# Dressing a Greasy Patch: Mutations in a Minibinder Against an AraC Effector-Binding Domain Protein

Let's begin with one phenylalanine. It sits on a helix of the target with its ring exposed, and the starting binder crowds it from several sides. Around it lie methionines, a leucine, a cysteine and a proline, with a lysine and an arginine nearby. The question for this talk is what kind of side chain such a surface prefers to meet.

The target is an AraC effector-binding domain-containing protein from the green alga Closterium. The binder is a 72-residue minibinder. Every structure and every outcome here is a model's computed prediction, and none has been checked at the bench.

The target sequence: MARETAETPGVASESPEFADLPNGMAVARRAVLHPSGIAQQCGVTYPMLGSHLKKSGAEPGRLYSIYFFFTPLLTRMENGIFYTPSSPDKTVPTDPAHGIIVVNHPEVKAAAMWHIGPYQKLGDTYKALCAWIRAQGKYPGSLMFEEYYTNPMEEKDPAKYKTRVYMSFSDSFLGSMGECSIM

The starting binder: MTLLEIFEKMKNTNDEKEKEKLAKEAFEAAKIEYPEDYEAIKEFIGLDEENRWWGLLQLYNIAIQAELEKNQ

That phenylalanine is the target's Phe173. In the starting design, the binder's Phe7 and Met10 on helix 1 and Trp53, Leu56 and Leu57 on helix 4 all pack against it. Helix 3 covers the target's Phe70, Thr71, Pro72 and Lys127. Each candidate is compared with the running best, and its mutations are kept only if it takes that place.

## Leu56 to Tyr with Gln58 to Ile

Both mutations fall on the binder's helix 4. Leu56 packs on the target's Phe173, while the side chain of Gln58 hydrogen-bonds to the backbone of the target's Phe70.

Together, Leu56 to Tyr and Gln58 to Ile in the binder are predicted to weaken binding to the target, by a large margin. The starting design stays the running best.

The model finds no dependable placement for this candidate, so there are no new contacts to read. Tyrosine is larger than leucine and carries a polar hydroxyl, which may suit the spot against Phe173 poorly. The pair alone can't tell us which mutation does the harm.

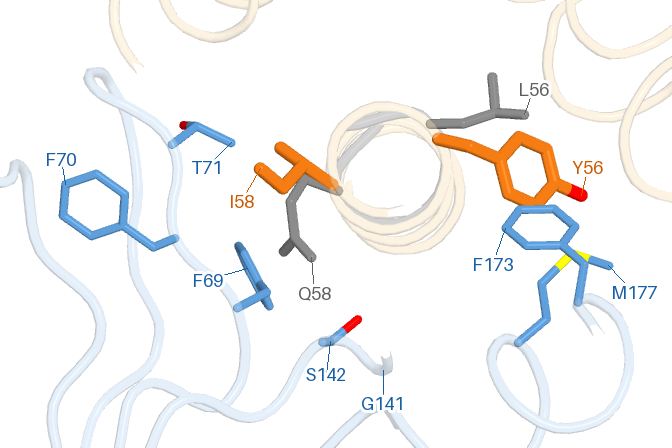
Close-up of Gln58 to Ile and Leu56 to Tyr, laid onto the earlier design's pose, with old side chains in gray, new ones in orange, and the target's Phe69, Phe70, Thr71, Gly141, Ser142, Phe173 and Met177 in blue. Only one of the repeated predictions is pictured each time, with dashes for its possible hydrogen bonds; the text follows the consensus of the predictions, so the two can differ.

## Lys19 to Leu with Leu68 to Phe

Lys19, on helix 2, has no steady contact with the target. Leu68, towards the end of helix 4, only grazes the target's Ile182.

When both mutations are applied, contact with the target should strengthen, according to the model. The gain is plain, and both are carried forward in a new running best.

Leu19 now rests on Phe173, a greasy side chain meeting an aromatic one, which may be part of the benefit. Phe68 has no steady contact, though the binder's Tyr60 picks up the target's Cys180. The two mutations are never separated, so they share the credit.

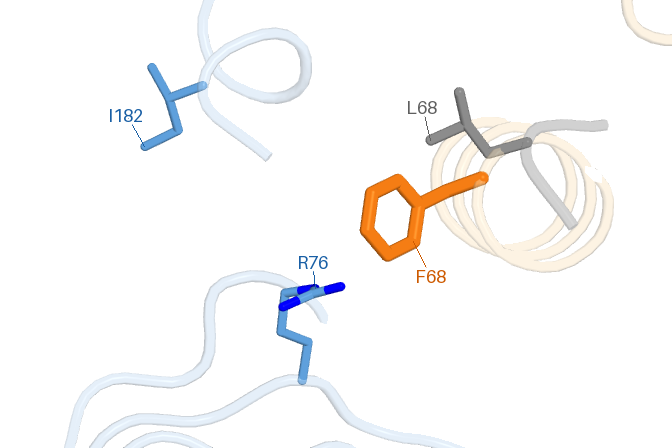
Close-up of Leu68 to Phe, with the target's Arg76 and Ile182.

## Gln58 to Ile

This mutation returns by itself, on the new background. Gln58 still makes its side-chain hydrogen bond to the backbone of Phe70.

The effect of Gln58 to Ile on binding is predicted to be favorable, again by a plain step. Ile58 joins the running best.

The hydrogen bond goes, and Ile58 packs on the target's Thr71 instead. Nearby, the binder's Ile41 shifts from Thr71 to Pro72, and Ile64 reaches Cys180 and Ile182. Leu19 loses its hold on Phe173. A nonpolar side chain probably fits this spot better than a polar one. The result also casts suspicion on Tyr56 in the first candidate, although the backgrounds differ.

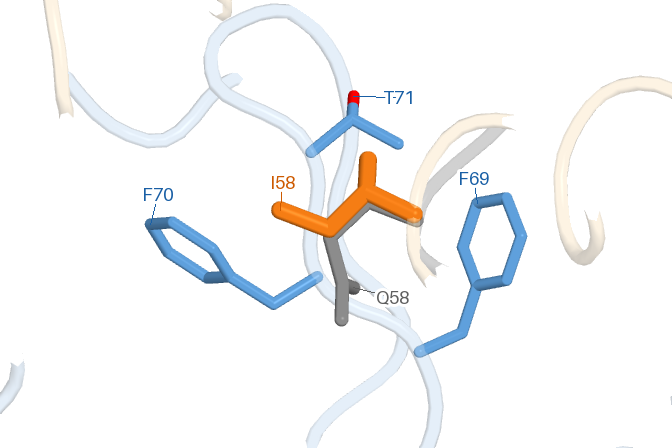
Close-up of Gln58 to Ile, with the target's Phe69, Phe70 and Thr71.

## Trp54 to Leu with Leu57 to Ile

Trp54, on helix 4, covers a broad stretch of target: Tyr126, Lys127, Cys130, Pro140, Met144 and Met167. Leu57, one turn along, touches Gly141, Ser142, Phe173, Ser176, Met177 and Cys180.

Trp54 to Leu with Leu57 to Ile in the binder is predicted to weaken binding to the target, and the drop is large. The running best stands.

Leu54 keeps Tyr126, Lys127 and Cys130 but loses Pro140 and both methionines. Ile57 keeps only Gly141 and Ser142, and adds Pro140. The binder's Glu16 gains a salt bridge to the target's Arg134 and a hydrogen bond to Tyr139, evidently not enough to compensate. Leucine is much smaller than tryptophan, a likely reason for the lost coverage, but two positions have changed.

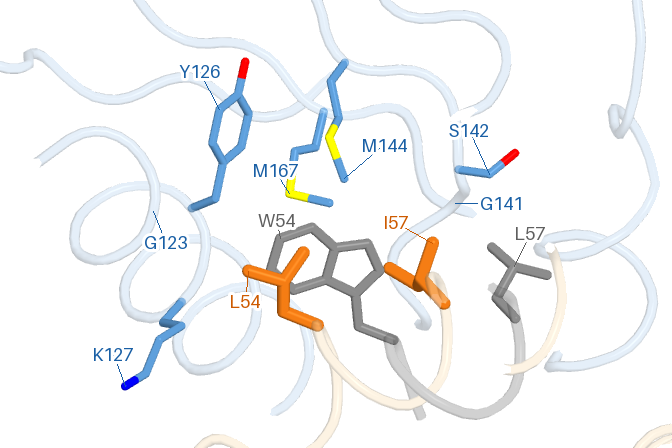
Close-up of Leu57 to Ile and Trp54 to Leu, with the target's Gly123, Tyr126, Lys127, Gly141, Ser142, Met144 and Met167.

## Leu57 to Ile with Ile62 to Val

Leu57 changes again, this time alongside Ile62, which packs on Thr71 from further along helix 4.

When these mutations are applied, contact with the target should persist essentially unchanged, the model predicts. The running best is kept.

Ile57 holds Ser142, Phe173, Ser176 and Met177, giving up Gly141 and Cys180. Val62 only brushes Phe69 and Thr71, while Leu19 regains Phe173. Both replacements remain nonpolar and similar in size to the originals, which probably explains the small effect.

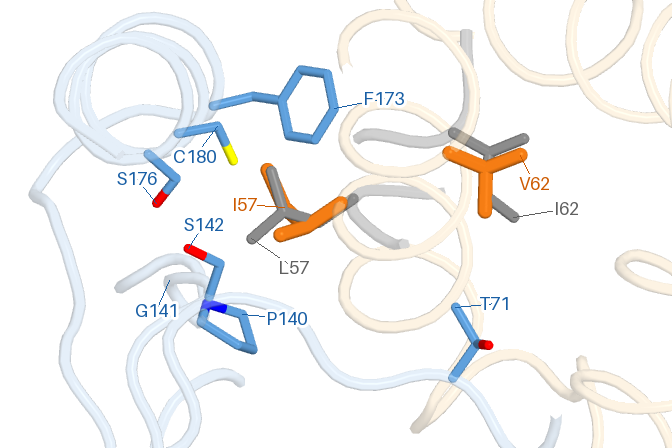
Close-up of Leu57 to Ile and Ile62 to Val, with the target's Thr71, Pro140, Gly141, Ser142, Phe173, Ser176 and Cys180.

## Phe44 to Gln with Trp54 to Leu

Phe44, on helix 3, packs on the target's Phe70, Pro72 and Gly123. Trp54 has the broad footprint described earlier.

The effect of Phe44 to Gln with Trp54 to Leu on binding is predicted to be strongly detrimental. Neither mutation is kept.

Gln44 drops all three packing contacts, and its backbone hydrogen-bonds to Lys127. Leu54 again loses Pro140, Met144 and Met167. The shrunken side chain at 54 is a reasonable suspect, since the same loss accompanies the earlier drop, but this pair doesn't settle it.

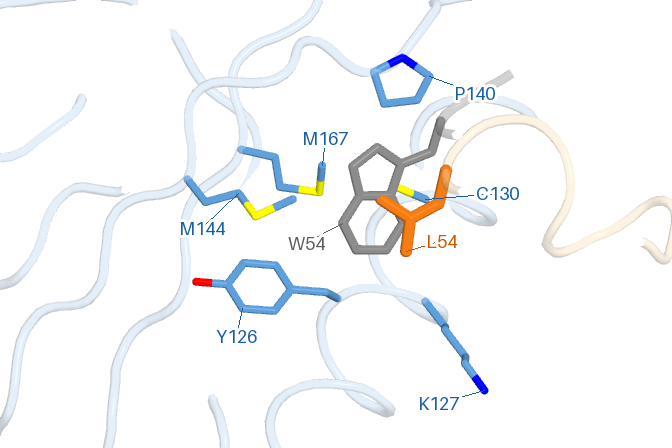
Close-up of Trp54 to Leu, with the target's Tyr126, Lys127, Cys130, Pro140, Met144 and Met167.

## Glu36 to Ile with Ile45 to Phe

Both residues sit on helix 3. Glu36 barely reaches the target's Leu73, and Ile45 packs on Lys127.

Glu36 to Ile with Ile45 to Phe in the binder is predicted to weaken binding to the target by a wide margin. The running best is unchanged.

The predicted placement is too uncertain to yield contacts. Phenylalanine may simply be too bulky at 45, but nothing here separates that from the change at 36.

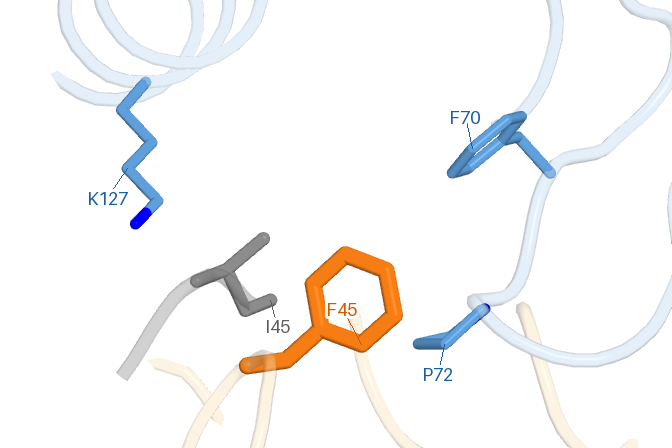
Close-up of Ile45 to Phe, with the target's Phe70, Pro72 and Lys127.

## Leu57 to Ile

Now the position 57 mutation stands alone. Leu57 begins with its six neighbors, from Gly141 to Cys180.

When Leu57 to Ile is applied, contact with the target should persist with little change, by the model's reckoning. The running best keeps its leucine.

Ile57 retains Ser142, Phe173, Ser176 and Met177 and loses Gly141 and Cys180. Elsewhere, the side chain of Gln65 hydrogen-bonds to the backbone of the target's Met183. Leucine and isoleucine are equally greasy and the same size, so a near tie is unsurprising. It also points to Trp54 as the main problem in the earlier pairing.

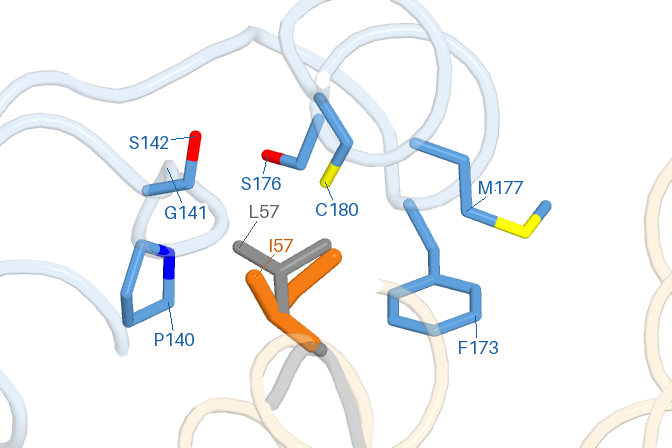
Close-up of Leu57 to Ile, with the target's Pro140, Gly141, Ser142, Phe173, Ser176, Met177 and Cys180.

## Phe7 to Thr with Glu50 to Asn

Phe7, on helix 1, packs on Phe173 and Met177. Glu50, in the loop before helix 4, packs on the target's Ala131.

The effect of Phe7 to Thr with Glu50 to Asn on binding is predicted to be heavily detrimental. Both are dropped.

Asn50 still touches Ala131. Thr7 merely grazes Met177 and loses Phe173, while Leu57 also leaves Phe173 and Ile64 loses both its partners. Threonine is smaller and more polar than phenylalanine, so it probably covers this greasy corner poorly. The contacts lean towards position 7, but the pair is never split.

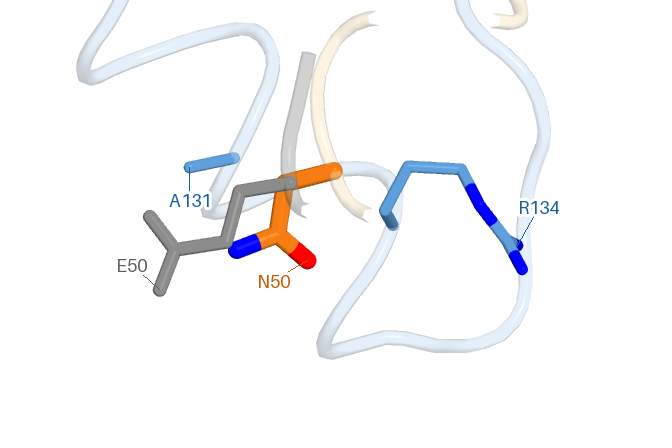
Close-up of Glu50 to Asn, with the target's Ala131 and Arg134.

## Trp53 to Tyr with Trp54 to Thr

These neighbors on helix 4 face different parts of the target. Trp53 packs on Arg134, Tyr139 and Phe173; Trp54 covers the cysteine, proline and methionine region.

Trp53 to Tyr with Trp54 to Thr in the binder is predicted to weaken binding to the target severely. The running best retains both tryptophans.

No trustworthy arrangement emerges, so the new contacts are unknown. Threonine offers far less surface than tryptophan, a likely contributor. What Tyr53 would do alone remains open.

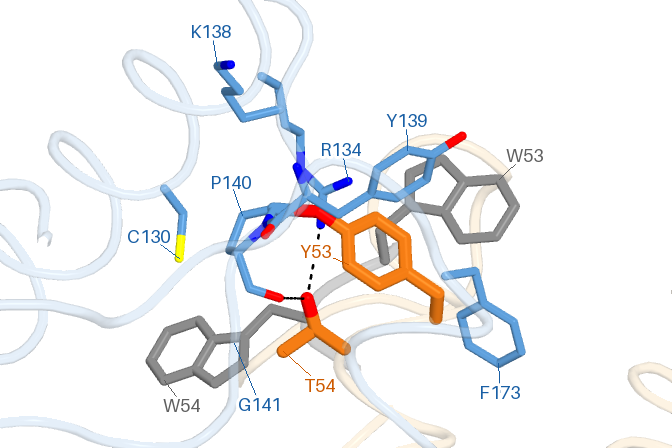
Close-up of Trp54 to Thr and Trp53 to Tyr, with the target's Cys130, Arg134, Lys138, Tyr139, Pro140, Gly141 and Phe173.

## Lys11 to Glu with Leu56 to Val

On helix 1, Lys11 lies against the target's Leu174 and Met177. On helix 4, Leu56 packs on Phe173.

When both mutations are applied, contact with the target should weaken greatly, the model suggests. Neither goes forward.

Once more the model can't place the binder reliably. Glutamate has a shorter greasy stem than lysine and may cover Leu174 and Met177 less well. Valine is also smaller than leucine, so either change could matter.

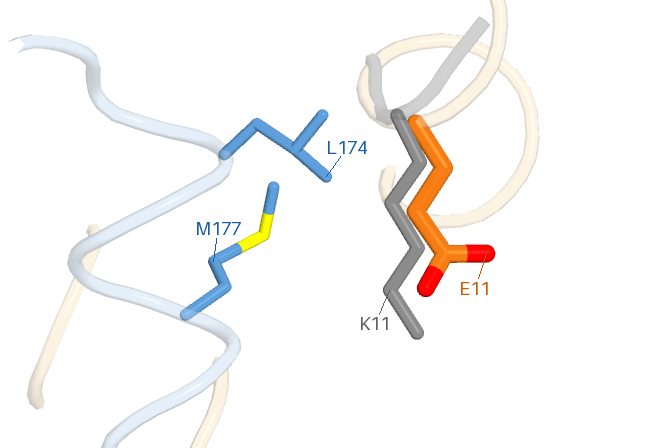
Close-up of Lys11 to Glu, laid onto the earlier design's pose, with the target's Leu174 and Met177.

## Glu36 to Arg with Tyr60 to Phe

Glu36 barely reaches Leu73. Tyr60, on helix 4, packs on Met177 and Cys180.

The effect of Glu36 to Arg with Tyr60 to Phe on binding is predicted to be markedly detrimental. The running best holds.

Arg36 still only grazes Leu73. Phe60 moves to Phe173 and Leu174, abandoning Met177 and Cys180, while Phe7 loses Phe173 and Lys11 loses Met177. Removing one hydroxyl doesn't obviously account for so large a drop, and the contacts don't settle which mutation is responsible.

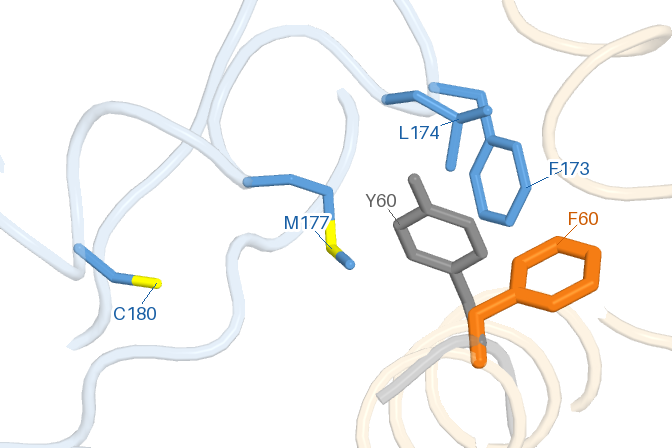
Close-up of Tyr60 to Phe, with the target's Phe173, Leu174, Met177 and Cys180.

## Met10 to Glu with Ile45 to Gln

Met10, on helix 1, packs on Phe173. Ile45, on helix 3, packs on Lys127.

Met10 to Glu with Ile45 to Gln in the binder is predicted to weaken binding to the target by a large amount. Both residues revert.

There is no reliable pose to examine. A negative charge is a poor substitute for a greasy side chain against an aromatic ring, which may be the trouble at 10. Still, a polar Gln45 arrives at the same time.

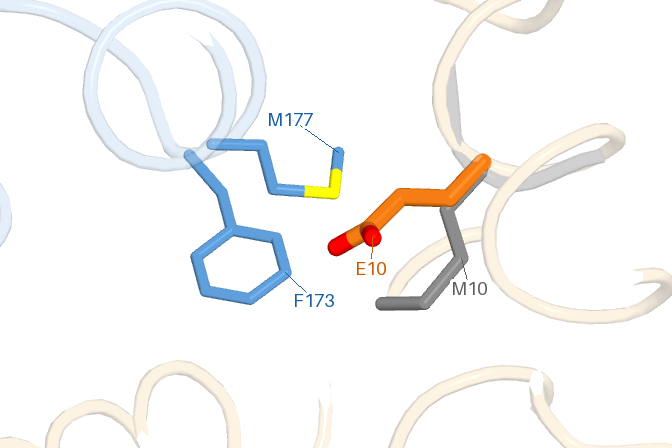
Close-up of Met10 to Glu, laid onto the earlier design's pose, with the target's Phe173 and Met177.

## Trp54 to Leu

Here the position 54 mutation is finally alone. Trp54 spans Tyr126, Lys127, Cys130, Pro140, Met144 and Met167.

When Trp54 to Leu is applied, contact with the target should weaken substantially, the model predicts. Tryptophan stays in the running best.

Leu54 keeps only Lys127 and Cys130. Glu16 again pairs with Arg134 and hydrogen-bonds to Tyr139, yet the prediction remains poor. Lost size and aromatic surface are the likely cause, and this candidate shows that the single mutation is enough for a large drop.

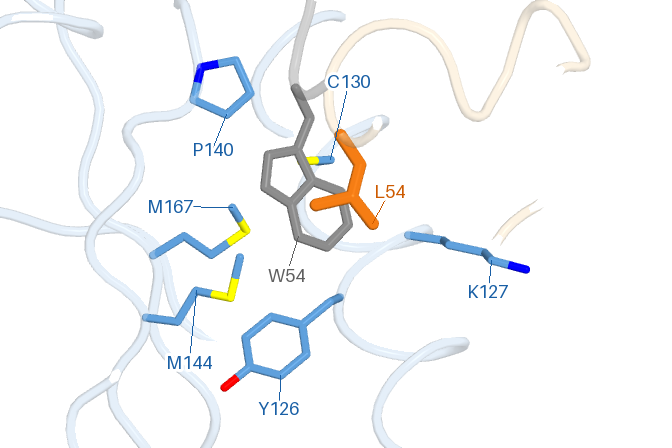
Close-up of Trp54 to Leu, with the target's Tyr126, Lys127, Cys130, Pro140, Met144 and Met167.

## Phe44 to Gln with Ile64 to Met

Phe44 packs on Phe70, Pro72 and Gly123. Ile64, on helix 4, packs on Cys180 and Ile182.

The effect of Phe44 to Gln with Ile64 to Met on binding is predicted to be favorable, by a plain margin. Both mutations enter the running best.

Gln44 keeps only Pro72, and Met64 keeps only Cys180. Meanwhile, the binder's Glu49 forms a salt bridge with Arg134, the backbone of Ile45 hydrogen-bonds to Lys127, and Asn61 hydrogen-bonds to Ser142. Opposite charges meeting at Arg134 may help, but the credit can't be divided between the two mutations.

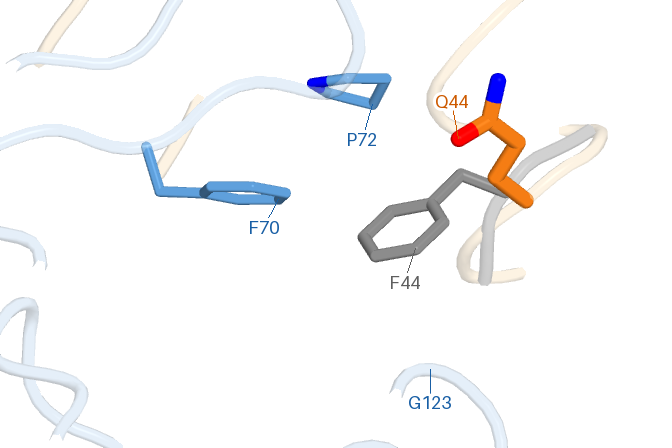
Close-up of Phe44 to Gln, with the target's Phe70, Pro72 and Gly123.

## Gln44 to Phe with Ile62 to Ala

Gln44 now packs on Pro72, and Ile62 packs on Thr71.

Gln44 to Phe with Ile62 to Ala in the binder is predicted to weaken binding to the target by a large margin. The running best keeps Gln44 and Ile62.

Phe44 recovers Phe70 alongside Pro72, but Ala62 barely meets Thr71. Trp54 loses Pro140, Leu57 loses Phe173, and Arg134 trades Glu49 for Glu16. Alanine is much smaller than isoleucine, so lost packing at 62 is plausible, though the pair leaves it unproven.

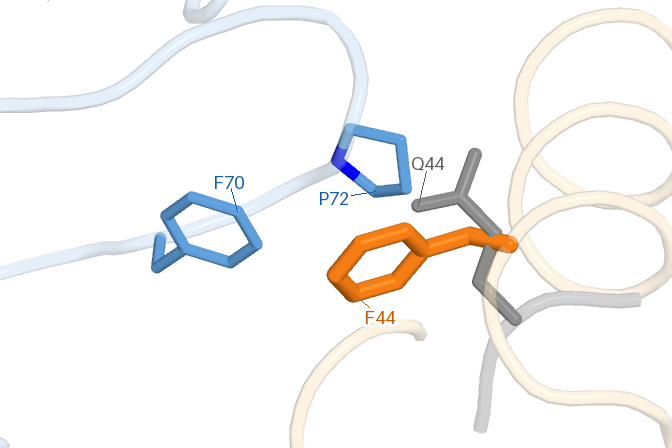
Close-up of Gln44 to Phe, with the target's Phe70 and Pro72.

## The Overall Best

The overall best is the candidate that brought in Gln44 and Met64, on top of Leu19, Phe68 and Ile58. It is predicted to bind far better than the starting design, with a confidently modelled interface.

The final binder: MTLLEIFEKMKNTNDEKELEKLAKEAFEAAKIEYPEDYEAIKEQIGLDEENRWWGLLILYNIAMQAEFEKNQ

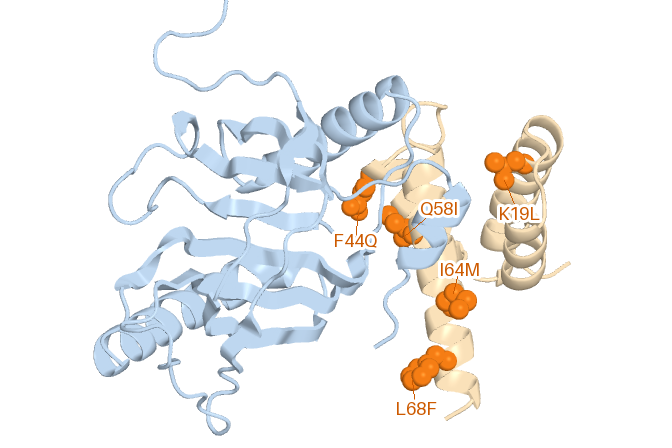
The whole final complex, with the target in pale blue, the binder in pale orange, and the side chains that differ from the start shown as orange spheres.

## What This Target Wants From a Binder

The predictions favor a greasy, well-filled interface centered on the target's Phe173 and Met177. The clearest lesson is at binder position 54: keep tryptophan. Leucine alone is predicted to cost a great deal, and every pair that replaces this tryptophan also fares far worse.

Position 57 needs a greasy, mid-sized side chain, and leucine and isoleucine are predicted to serve about equally. Position 58 favors isoleucine over glutamine, facing Thr71. At 62, valine appears tolerable, while alanine appears only in a pair that does badly.

Around Phe173, the predictions favor keeping Phe7, Met10, Trp53 and Leu56. Polar, charged or differently sized replacements there all come in losing pairs, so the caution is sensible but the blame is shared. The same doubt covers Lys11, Ile45 and Tyr60. Position 44 accepts glutamine when Met64 accompanies it, so not every spot near the target's Phe70 demands an aromatic.

Finally, don't lean too heavily on one salt bridge. An acidic residue near Arg134 appears in the overall best, but also in several candidates predicted to be much weaker. On this surface, the models favor securing the broad greasy contacts first and treating charge pairs as a supplement.